# An antibody Fv against formate dehydrogenase

The target is a formate dehydrogenase sequence from Gammaproteobacteria, possibly a single domain. The site is a glycine-containing loop, its flanking helices and part of the N-terminal helix.

Target sequence: MSSELDHLIKMINQIASNIAIGENDTVASEKVADHIRRFWAKSMKQQIISYVEQGGDQLQPAAIAAVRLLN

Starting Fv: VH: QVQLVQSGAEVKKPGASVKVSCKAFGYTFTNRAMHWVRQAPGQGLEWVGWINLGYDARKYAQKFQGRVTMTRDTSISTAYMELSRLRSDDTAVYYCARLTKRRGVLPFEVWGQGTMVTVSS VL: DIQMTQSPSSVSASVGDRVTIACRASQDISNNLNWYQQRPGKAPQLLIYAASSLQSGVPSRFSGSGSGTDFTLTINSLQPEDFATYYCQQTKKAPLTFGGGTKLEIK

Co-folded model of the target and the binder:
């Protein structure tokens, strides 16, 4: 049923992996957050925020940190 | 296949602290969250909080903020929950539990066996 | 916080009976509702997730229904091993909250 959430998890991890190459964690998390603010629909942001509030299982550190910056 | 094994029962006096351990077997420890849930004798289940074992991030229920500390040691696949300034109403069984993603929801599929913490003078 | 209200708090029933347990959320949780069974002295065990999906190994006599704020667990044709306490739980948002429990006792 929730293939959308699975897709969002894969997407944010891919974004974080690409950005983390050559960046420190703080810069990486800020760039990931900026990408999400610019390009993700409101419902996508709400889903990933709720996921991180419940522990963020299987998310990379930069992805978790980025989502926490979205508040 | 996945198992969570907790430390043994504890008896404490009011004002003391307790630290409960939860060792994970059968899965990769990192990038996983560990949740803690407690149950006072004869009562229901109460969520305490979580620690993300990979990122070392935490969230605690407001009721426990300032008294609970969750930590981890990834080298031995073990999560810890420490509760300080114990009161008699902290007497409970403390469970660690792991969420599993199922159809976009996050049920507690795996539970530790529980650790009884008794606070009495 | 999302509050979960279970009713009844206890049920007395016989082997073979049909039992229905209700769970109400204080706000819309869509299908983010799980059910657990807890036998005395044991950890809770997942029974139903996503309101209506049976966990692997759970007998088909268990079923869940509902969406939004009102949810039901039904046990058809009770068996001796079903006498336990049942909890609902929401996973829409933290803090993750449980219903108060329903103790199912043999009559």
């Amino acid at each position: 049923m929730s293939s959308e959430l699975d897709h969002l998890i894969k997407m944010i991890n891919q974004i974080a992996s690409n950005i983390a190459i050559g960046e420190n964690d703080t810069v990486a998390s800020e760039k990931v957050a900026d990408h999400i603010r610019r390009f993700w629909a409101k419902s996508m942001k709400q889903q990933i925020i709720s996921y991180v509030e419940q522990g963020g299982d299987q998310l990379q550190p930069a992805a978790i940190a980025a989502v926490r910056l979205l508040n | 296949q996945v198992q969570l094994v907790q430390s043994g029962a504890e008896v404490k006096k009011p004002g003391a602290s307790v630290k409960v351990s939860c060792k994970a077997f059968g899965y990769t420890f990192t990038n996983r969250a560990m949740h803690w849930v407690r149950q006072a004798p004869g009562q229901g289940l109460e969520w305490v909080g979580w620690i993300n074992l990979g990122y070392d991030a935490r969230k605690y229920a407001q009721k426990f903020q300032g008294r609970v500390t969750m930590t981890r040691d990834t080298s031995i696949s073990t999560a810890y929950m420490e509760l300080s300034r114990l009161r008699s109403d902290d007497t409970a069984v403390y469970y660690c539990a792991r969420l599993t993603k199922r159809r976009g929801v996050l049920p507690f599929e795996v539970w530790g066996q529980g650790t009884m913490v008794t606070v009495s003078s | 916080d999302i509050q979960m209200t279970q009713s009844p708090s206890s049920v007395s029933a016989s082997v073979g009976d049909r039992v229905t347990i209700a769970c109400r959320a204080s706000q819309d949780i869509s299908n983010n509702l799980n059910w657990y069974q807890q036998r005395p002295g044991k950890a809770p065990q997942l029974l139903i997730y996503a309101a209506s999906s049976l966990q692997s190994g759970v007998p088909s006599r268990f079923s869940g229904s509902g969406s939004g704020t009102d949810f039901t667990l039904t046990i058809n044709s009770l068996q001796p091993e079903d006498f336990a306490t049942y909890y609902c739980q929401q996973t829409k948002k933290a803090p993750l909250t449980f219903g108060g429990g329903t103790k199912l006792e043999i009559k």

Residues are numbered sequentially along each chain, not by an antibody scheme. All structures and binding changes come from a computer model's assessment of each variant, and none is measured.

At the outset, heavy-chain CDR-H1 lies along target residues Gln54 to Gln58. Heavy-chain Trp50 and light-chain CDR-L3 meet target Glu53 and Gln54, while CDR-H3 reaches target Asp6 and Ile9. This design is the first running best.

## The central loop and its flanks

Heavy-chain p.Arg32Ser + p.Asn52His is predicted to bind more weakly. Arg32 in CDR-H1 forms a salt bridge with target Asp57, which serine cannot do, and Asn52 in CDR-H2 hydrogen-bonds to the backbone of target Gly55. The variant cannot be placed reliably, so its contacts are unknown.

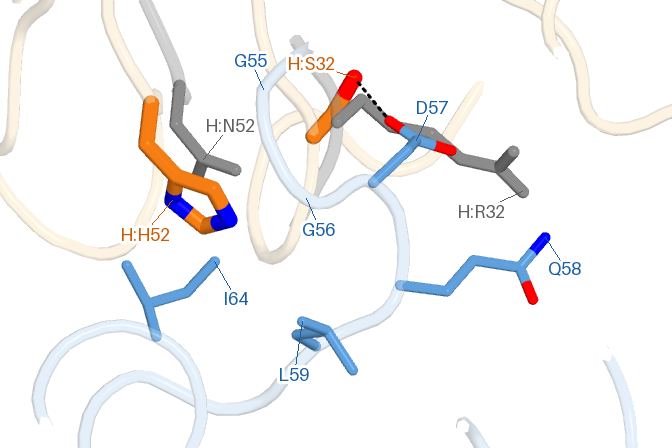
Heavy-chain p.Arg32Ser + p.Asn52His near target Gly55, Asp57 and Gln58, with old side chains gray, new ones orange and target residues blue. Dashes in these pictures mark polar contacts in a single prediction; the discussion ignores those that don't recur across predictions.

With heavy-chain p.Tyr55Thr + p.Leu106Ile, the modelled interface improves. The smaller Thr55 still rests on target Pro61 and Ile64, while Ile106 gives up leucine's packing against target Tyr51 and Gln54. The Fv shifts: heavy-chain Lys59 pairs with target Glu53, and heavy-chain Arg102 replaces Lys101 as the partner of target Asp6. This repositioning may explain the gain. Both mutations carry forward.

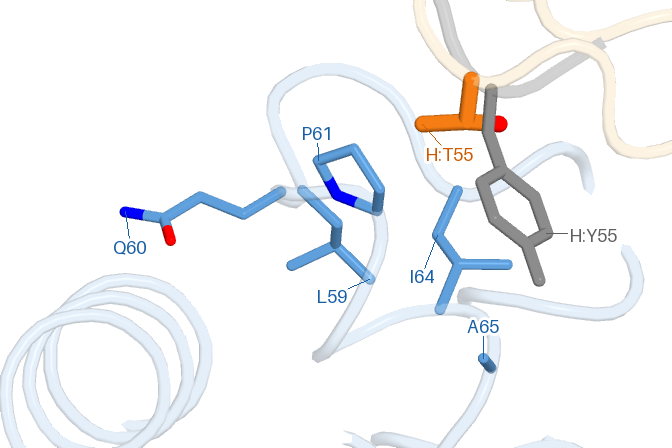
Heavy-chain p.Tyr55Thr beside target Pro61 and Ile64.

Heavy-chain p.Ala33Tyr + light-chain p.Lys93Arg is predicted to be strongly deleterious. Ala33 sits against target Gly55 and bonds through its backbone to target Asp57, whereas Lys93 only grazes target Glu53. A ring may crowd the loop, but no dependable pose emerges to confirm this.

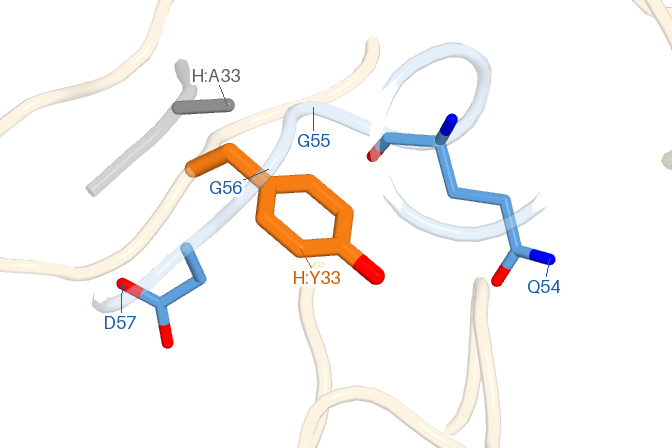
Heavy-chain p.Ala33Tyr with target Gln54 to Asp57.

Predicted binding is weaker for heavy-chain p.Ala33Leu + p.Arg103Tyr. Leu33 keeps the backbone bond and packs against target Gly55 and Asp57, while position 103 remains peripheral. The Fv moves, and heavy-chain His35 and Trp50 lose their hydrogen bonds to the target backbone, perhaps to accommodate leucine's bulk.

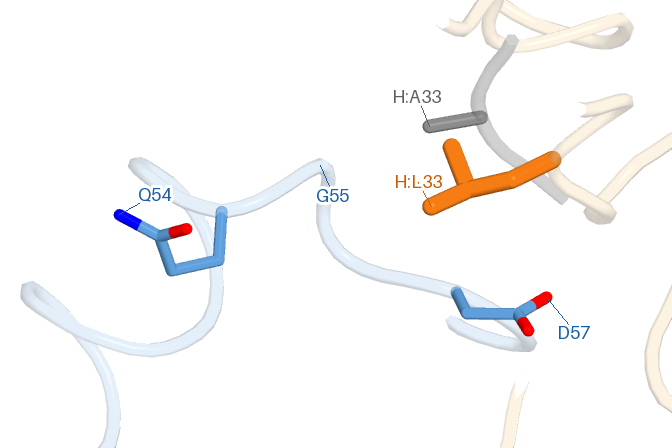
Heavy-chain p.Ala33Leu near target Gln54, Gly55 and Asp57.

## The N-terminal helix and the light-chain edge

The modelled interface deteriorates with heavy-chain p.Arg32Lys + p.Arg103Tyr. Lys32 retains the charge but loses arginine's packing against target Asp57, suggesting that the flat guanidinium group matters. Tyr103, like the arginine it replaces, only brushes the N-terminal helix. Heavy-chain Arg102 also loses its hydrogen bond to target Gln58.

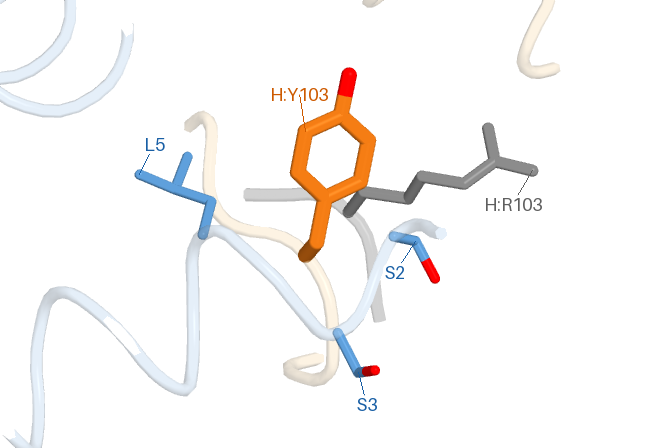
Heavy-chain p.Arg103Tyr near target Ser2, Ser3 and Leu5.

Heavy-chain p.Arg102Tyr + light-chain p.Asn32Asp is predicted to be deleterious. Arg102 forms a salt bridge with target Asp6, lies against Ile9 and Tyr51, and hydrogen-bonds to Gln58; tyrosine merely skims target Leu5. A new hydrogen bond from light-chain Asp32 to target Ser50 and a salt bridge from heavy-chain Arg98 to target Asp57 apparently do not compensate.

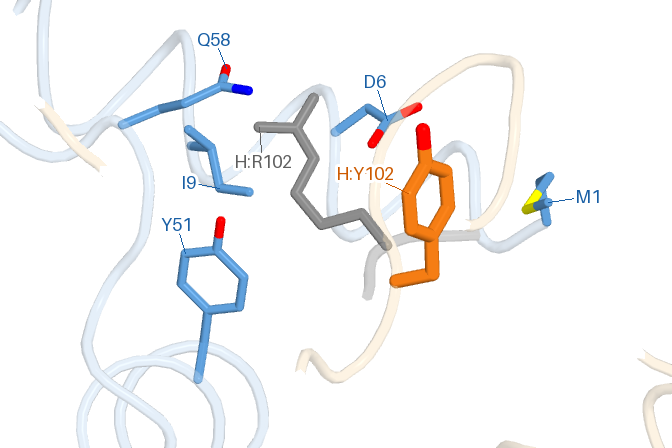
Heavy-chain p.Arg102Tyr with target Asp6, Ile9, Tyr51 and Gln58.

The variant with heavy-chain p.Pro107Ala + light-chain p.Leu96Ser is predicted to bind more tightly. Neither position engages the target much before or after, so the effect is probably indirect, perhaps letting CDR-H3 settle differently. In the shifted pose, heavy-chain Leu99 meets target Asp57 and the heavy-chain Lys101 backbone bonds to target Gln58, although heavy-chain Lys59 and Arg102 lose their salt bridges. Both mutations join the running best.

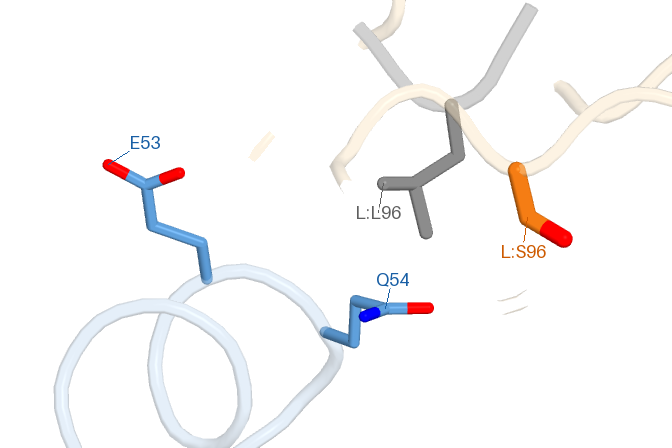
Light-chain p.Leu96Ser beside target Glu53 and Gln54.

For heavy-chain p.Arg103Tyr + light-chain p.Lys93Leu, predicted binding is weaker. In the running best, Arg103 now lies against target Asp6, Ile9 and Lys10, forming a salt bridge with Asp6. Tyrosine preserves the packing and removes a positive charge near Lys10, but losing the bridge seems to cost more. Light-chain position 93 stays marginal.

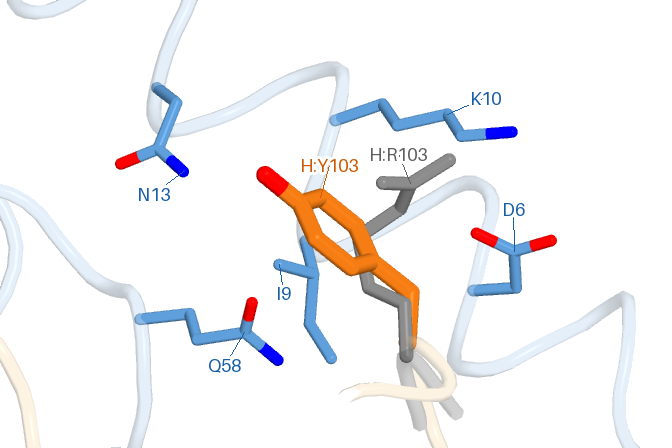
Heavy-chain p.Arg103Tyr with target Asp6, Ile9, Lys10 and Gln58.

## The turn from Glu53 to Gln58

Heavy-chain p.Arg32His + p.Ala33Asp makes predicted binding much weaker. His32 loses the salt bridge to target Asp57, and Asp33 puts a negative charge beside that same carboxylate. Repulsion plausibly disturbs the surroundings, where heavy-chain Asn31, His35 and Asn52 lose hydrogen bonds to the target backbone.

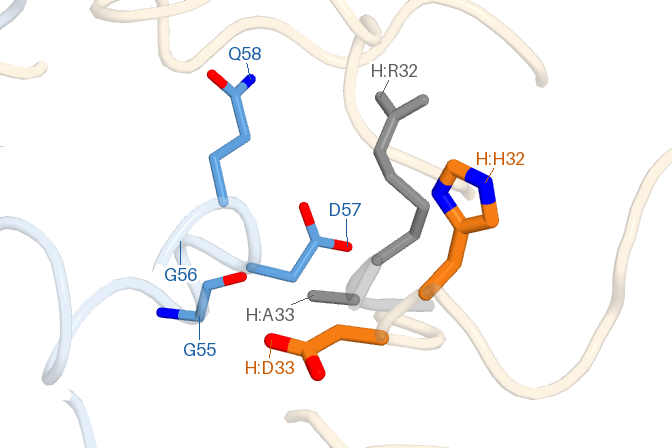
Heavy-chain p.Arg32His + p.Ala33Asp along target Gly55 to Gln58.

With heavy-chain p.Trp50Gly + light-chain p.Ala94His, the modelled interface deteriorates sharply. Trp50 covers target Glu53 to Gly55 and hydrogen-bonds to the Glu53 backbone, while Ala94 also touches Glu53. Removing the indole probably leaves a gap, and histidine may be too large, but the variant's placement is too uncertain to tell.

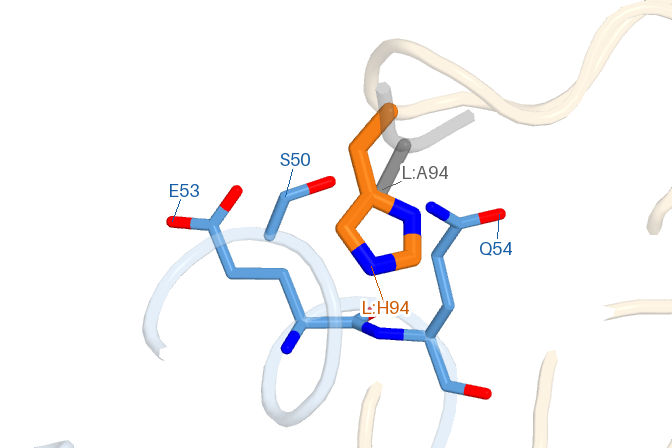
Light-chain p.Ala94His near target Ser50, Glu53 and Gln54, with the variant overlaid on the earlier design's pose.

Heavy-chain p.Ala33Gly + light-chain p.Ala94Ser is predicted to bind far more weakly. Gly33 keeps the backbone bond to target Asp57 but loses the packing against Gly55, while Ser94 still contacts target Glu53. Heavy-chain Asn31 and His35 lose their hydrogen bonds, so the methyl group of Ala33 may help hold CDR-H1 in register.

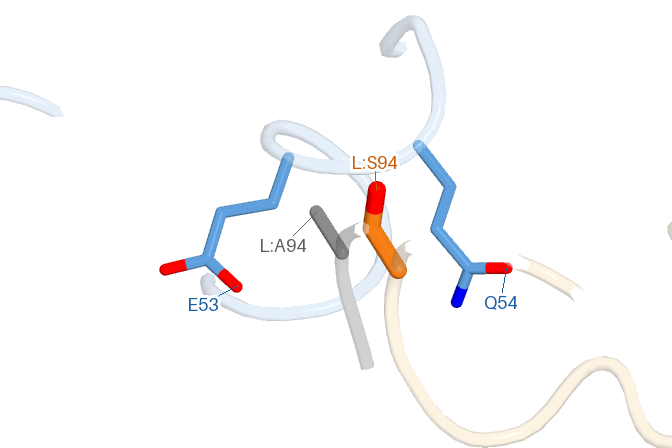
Light-chain p.Ala94Ser beside target Glu53 and Gln54.

## The C-terminal helix and the adjoining loop

Predicted binding is stronger with heavy-chain p.Thr55Gly + p.Ala57Glu. Gly55 gives up threonine's contact with target Pro61, but Glu57 packs against target Ile64 and Arg68, which alanine scarcely reaches. Its negative charge may suit Arg68, though no salt bridge appears. Heavy-chain His35 switches its hydrogen bond from the backbone of target Gln54 to that of target Gly55. This variant becomes the running best.

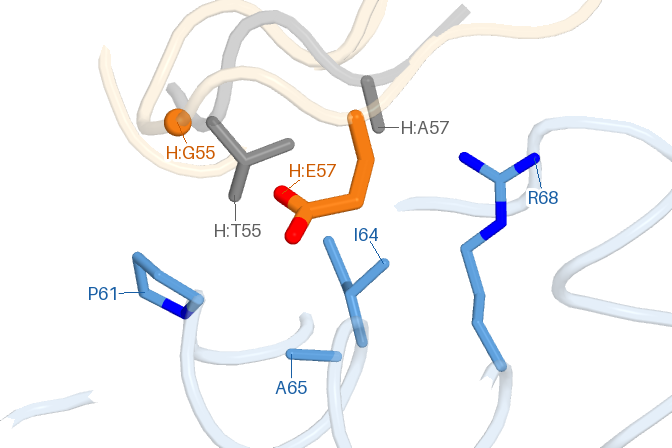
Heavy-chain p.Thr55Gly + p.Ala57Glu with target Pro61, Ile64, Ala65 and Arg68.

Heavy-chain p.His35Tyr + p.Arg103Asn is predicted to be highly deleterious. Tyr35 packs and hydrogen-bonds at target Gln54 instead of Gly55. Asn103 hydrogen-bonds to target Asp6 and Gln58 but cannot form arginine's salt bridge. The heavy-chain Arg58 backbone also releases target Arg68. Added bulk at the centre and lost charge at the edge may both contribute.

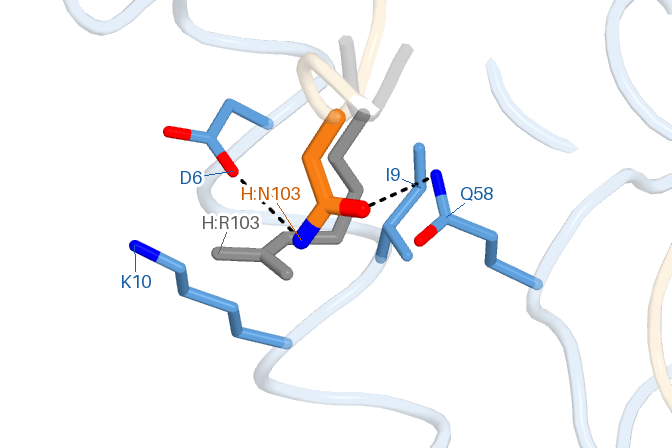
Heavy-chain p.Arg103Asn near target Asp6, Ile9, Lys10 and Gln58.

Heavy-chain p.Asn52Tyr + light-chain p.Lys92Arg is predicted to be roughly neutral. Tyr52 keeps the contact with target Ile64, adds Pro61 and hydrogen-bonds to the Leu59 backbone. Arg92 retains lysine's backbone-mediated bonds to target Ser50 and Gln54. The contacts do not explain why the additions bring no gain, and the running best stays unchanged.

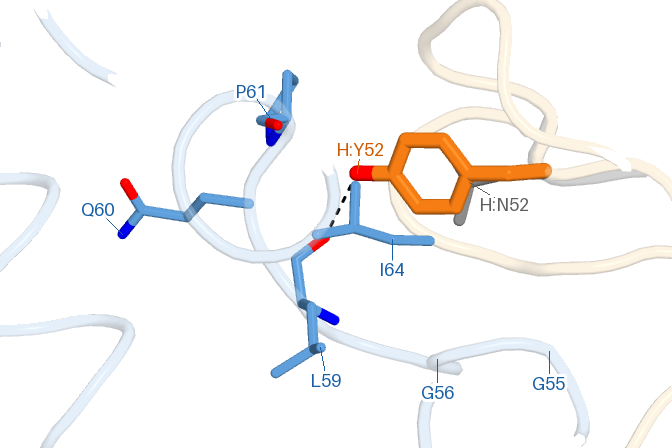
Heavy-chain p.Asn52Tyr beside target Leu59, Pro61 and Ile64.

## The loop between CDR-H1 and CDR-H3

With heavy-chain p.Arg32Asn + p.Lys101Asn, the Fv is predicted to bind more weakly. Asn32 still touches target Asp57 but replaces the salt bridge with a hydrogen bond, probably a poorer match for the carboxylate. Position 101 loses its backbone bond to target Gln58.

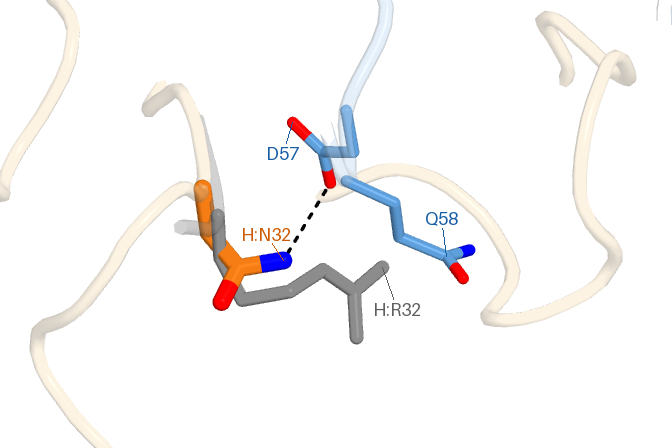
Heavy-chain p.Arg32Asn with target Asp57 and Gln58.

The modelled interface deteriorates under heavy-chain p.Leu99Met + p.Gly104Glu. Leu99 rests on target Gly56, whereas methionine reaches Tyr51 and Gln54. Glu104 replaces a barely engaged glycine and meets target Gln47 and Glu4, the latter a likely source of repulsion. The pose shifts, and heavy-chain Arg32 loses its salt bridge to target Asp57.

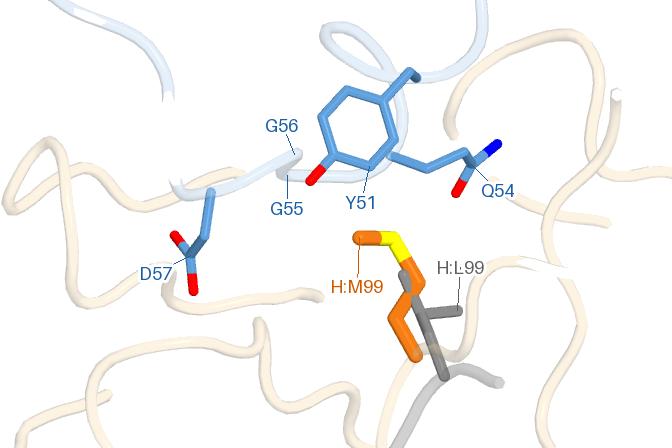
Heavy-chain p.Leu99Met near target Tyr51, Gln54 and Gly56, with the old binder overlaid on the new pose.

## The whole interface

The overall best design carries heavy-chain p.Tyr55Gly + p.Ala57Glu + p.Leu106Ile + p.Pro107Ala and light-chain p.Leu96Ser. Its predicted binding is far stronger than that of the starting Fv, and its interface is modelled with confidence.

Final Fv: VH: QVQLVQSGAEVKKPGASVKVSCKAFGYTFTNRAMHWVRQAPGQGLEWVGWINLGGDERKYAQKFQGRVTMTRDTSISTAYMELSRLRSDDTAVYYCARLTKRRGVIAFEVWGQGTMVTVSS VL: DIQMTQSPSSVSASVGDRVTIACRASQDISNNLNWYQQRPGKAPQLLIYAASSLQSGVPSRFSGSGSGTDFTLTINSLQPEDFATYYCQQTKKAPSTFGGGTKLEIK

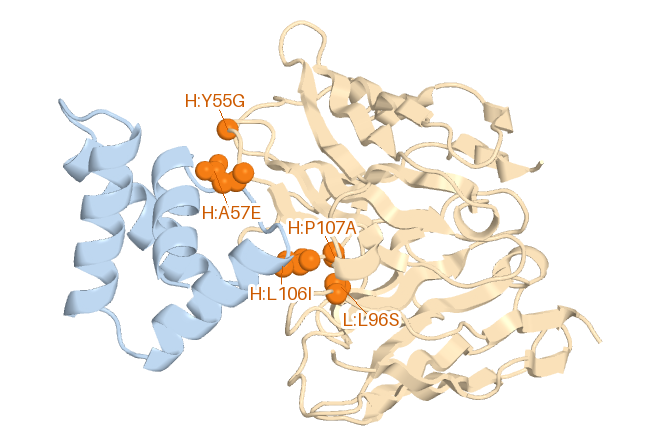
The final complex, with the target pale blue, the binder pale orange and side chains that differ from the start as orange spheres.

Every variant combines mutations, so preferences at single positions are inferences. At the centre, the predictions favor a close fit to target Glu53 through Gln58: heavy-chain Arg32 to pair with Asp57, a compact alanine at heavy-chain 33, and heavy-chain His35 and Trp50 to pack and hydrogen-bond to the target backbone. Backbone bonds from heavy-chain Asn31 and Lys101 and light-chain Thr91 and Lys92 surround this core, with nonpolar packing from heavy-chain Leu99 and Ile106 and light-chain Ala94.

At the edges, they favor a CDR-H3 arginine facing target Asp6, finally heavy-chain Arg103, and heavy-chain Glu57 reaching target Ile64 and Arg68. Smaller residues at heavy-chain 55 and 107 and light-chain 96 accompany the predicted gains.

The predictions disfavor enlarging or removing the heavy-chain Ala33 side chain, stripping away heavy-chain Trp50, putting tyrosine at heavy-chain 35, replacing the arginines that face target aspartates, and placing acidic residues beside target Asp57 or Glu4.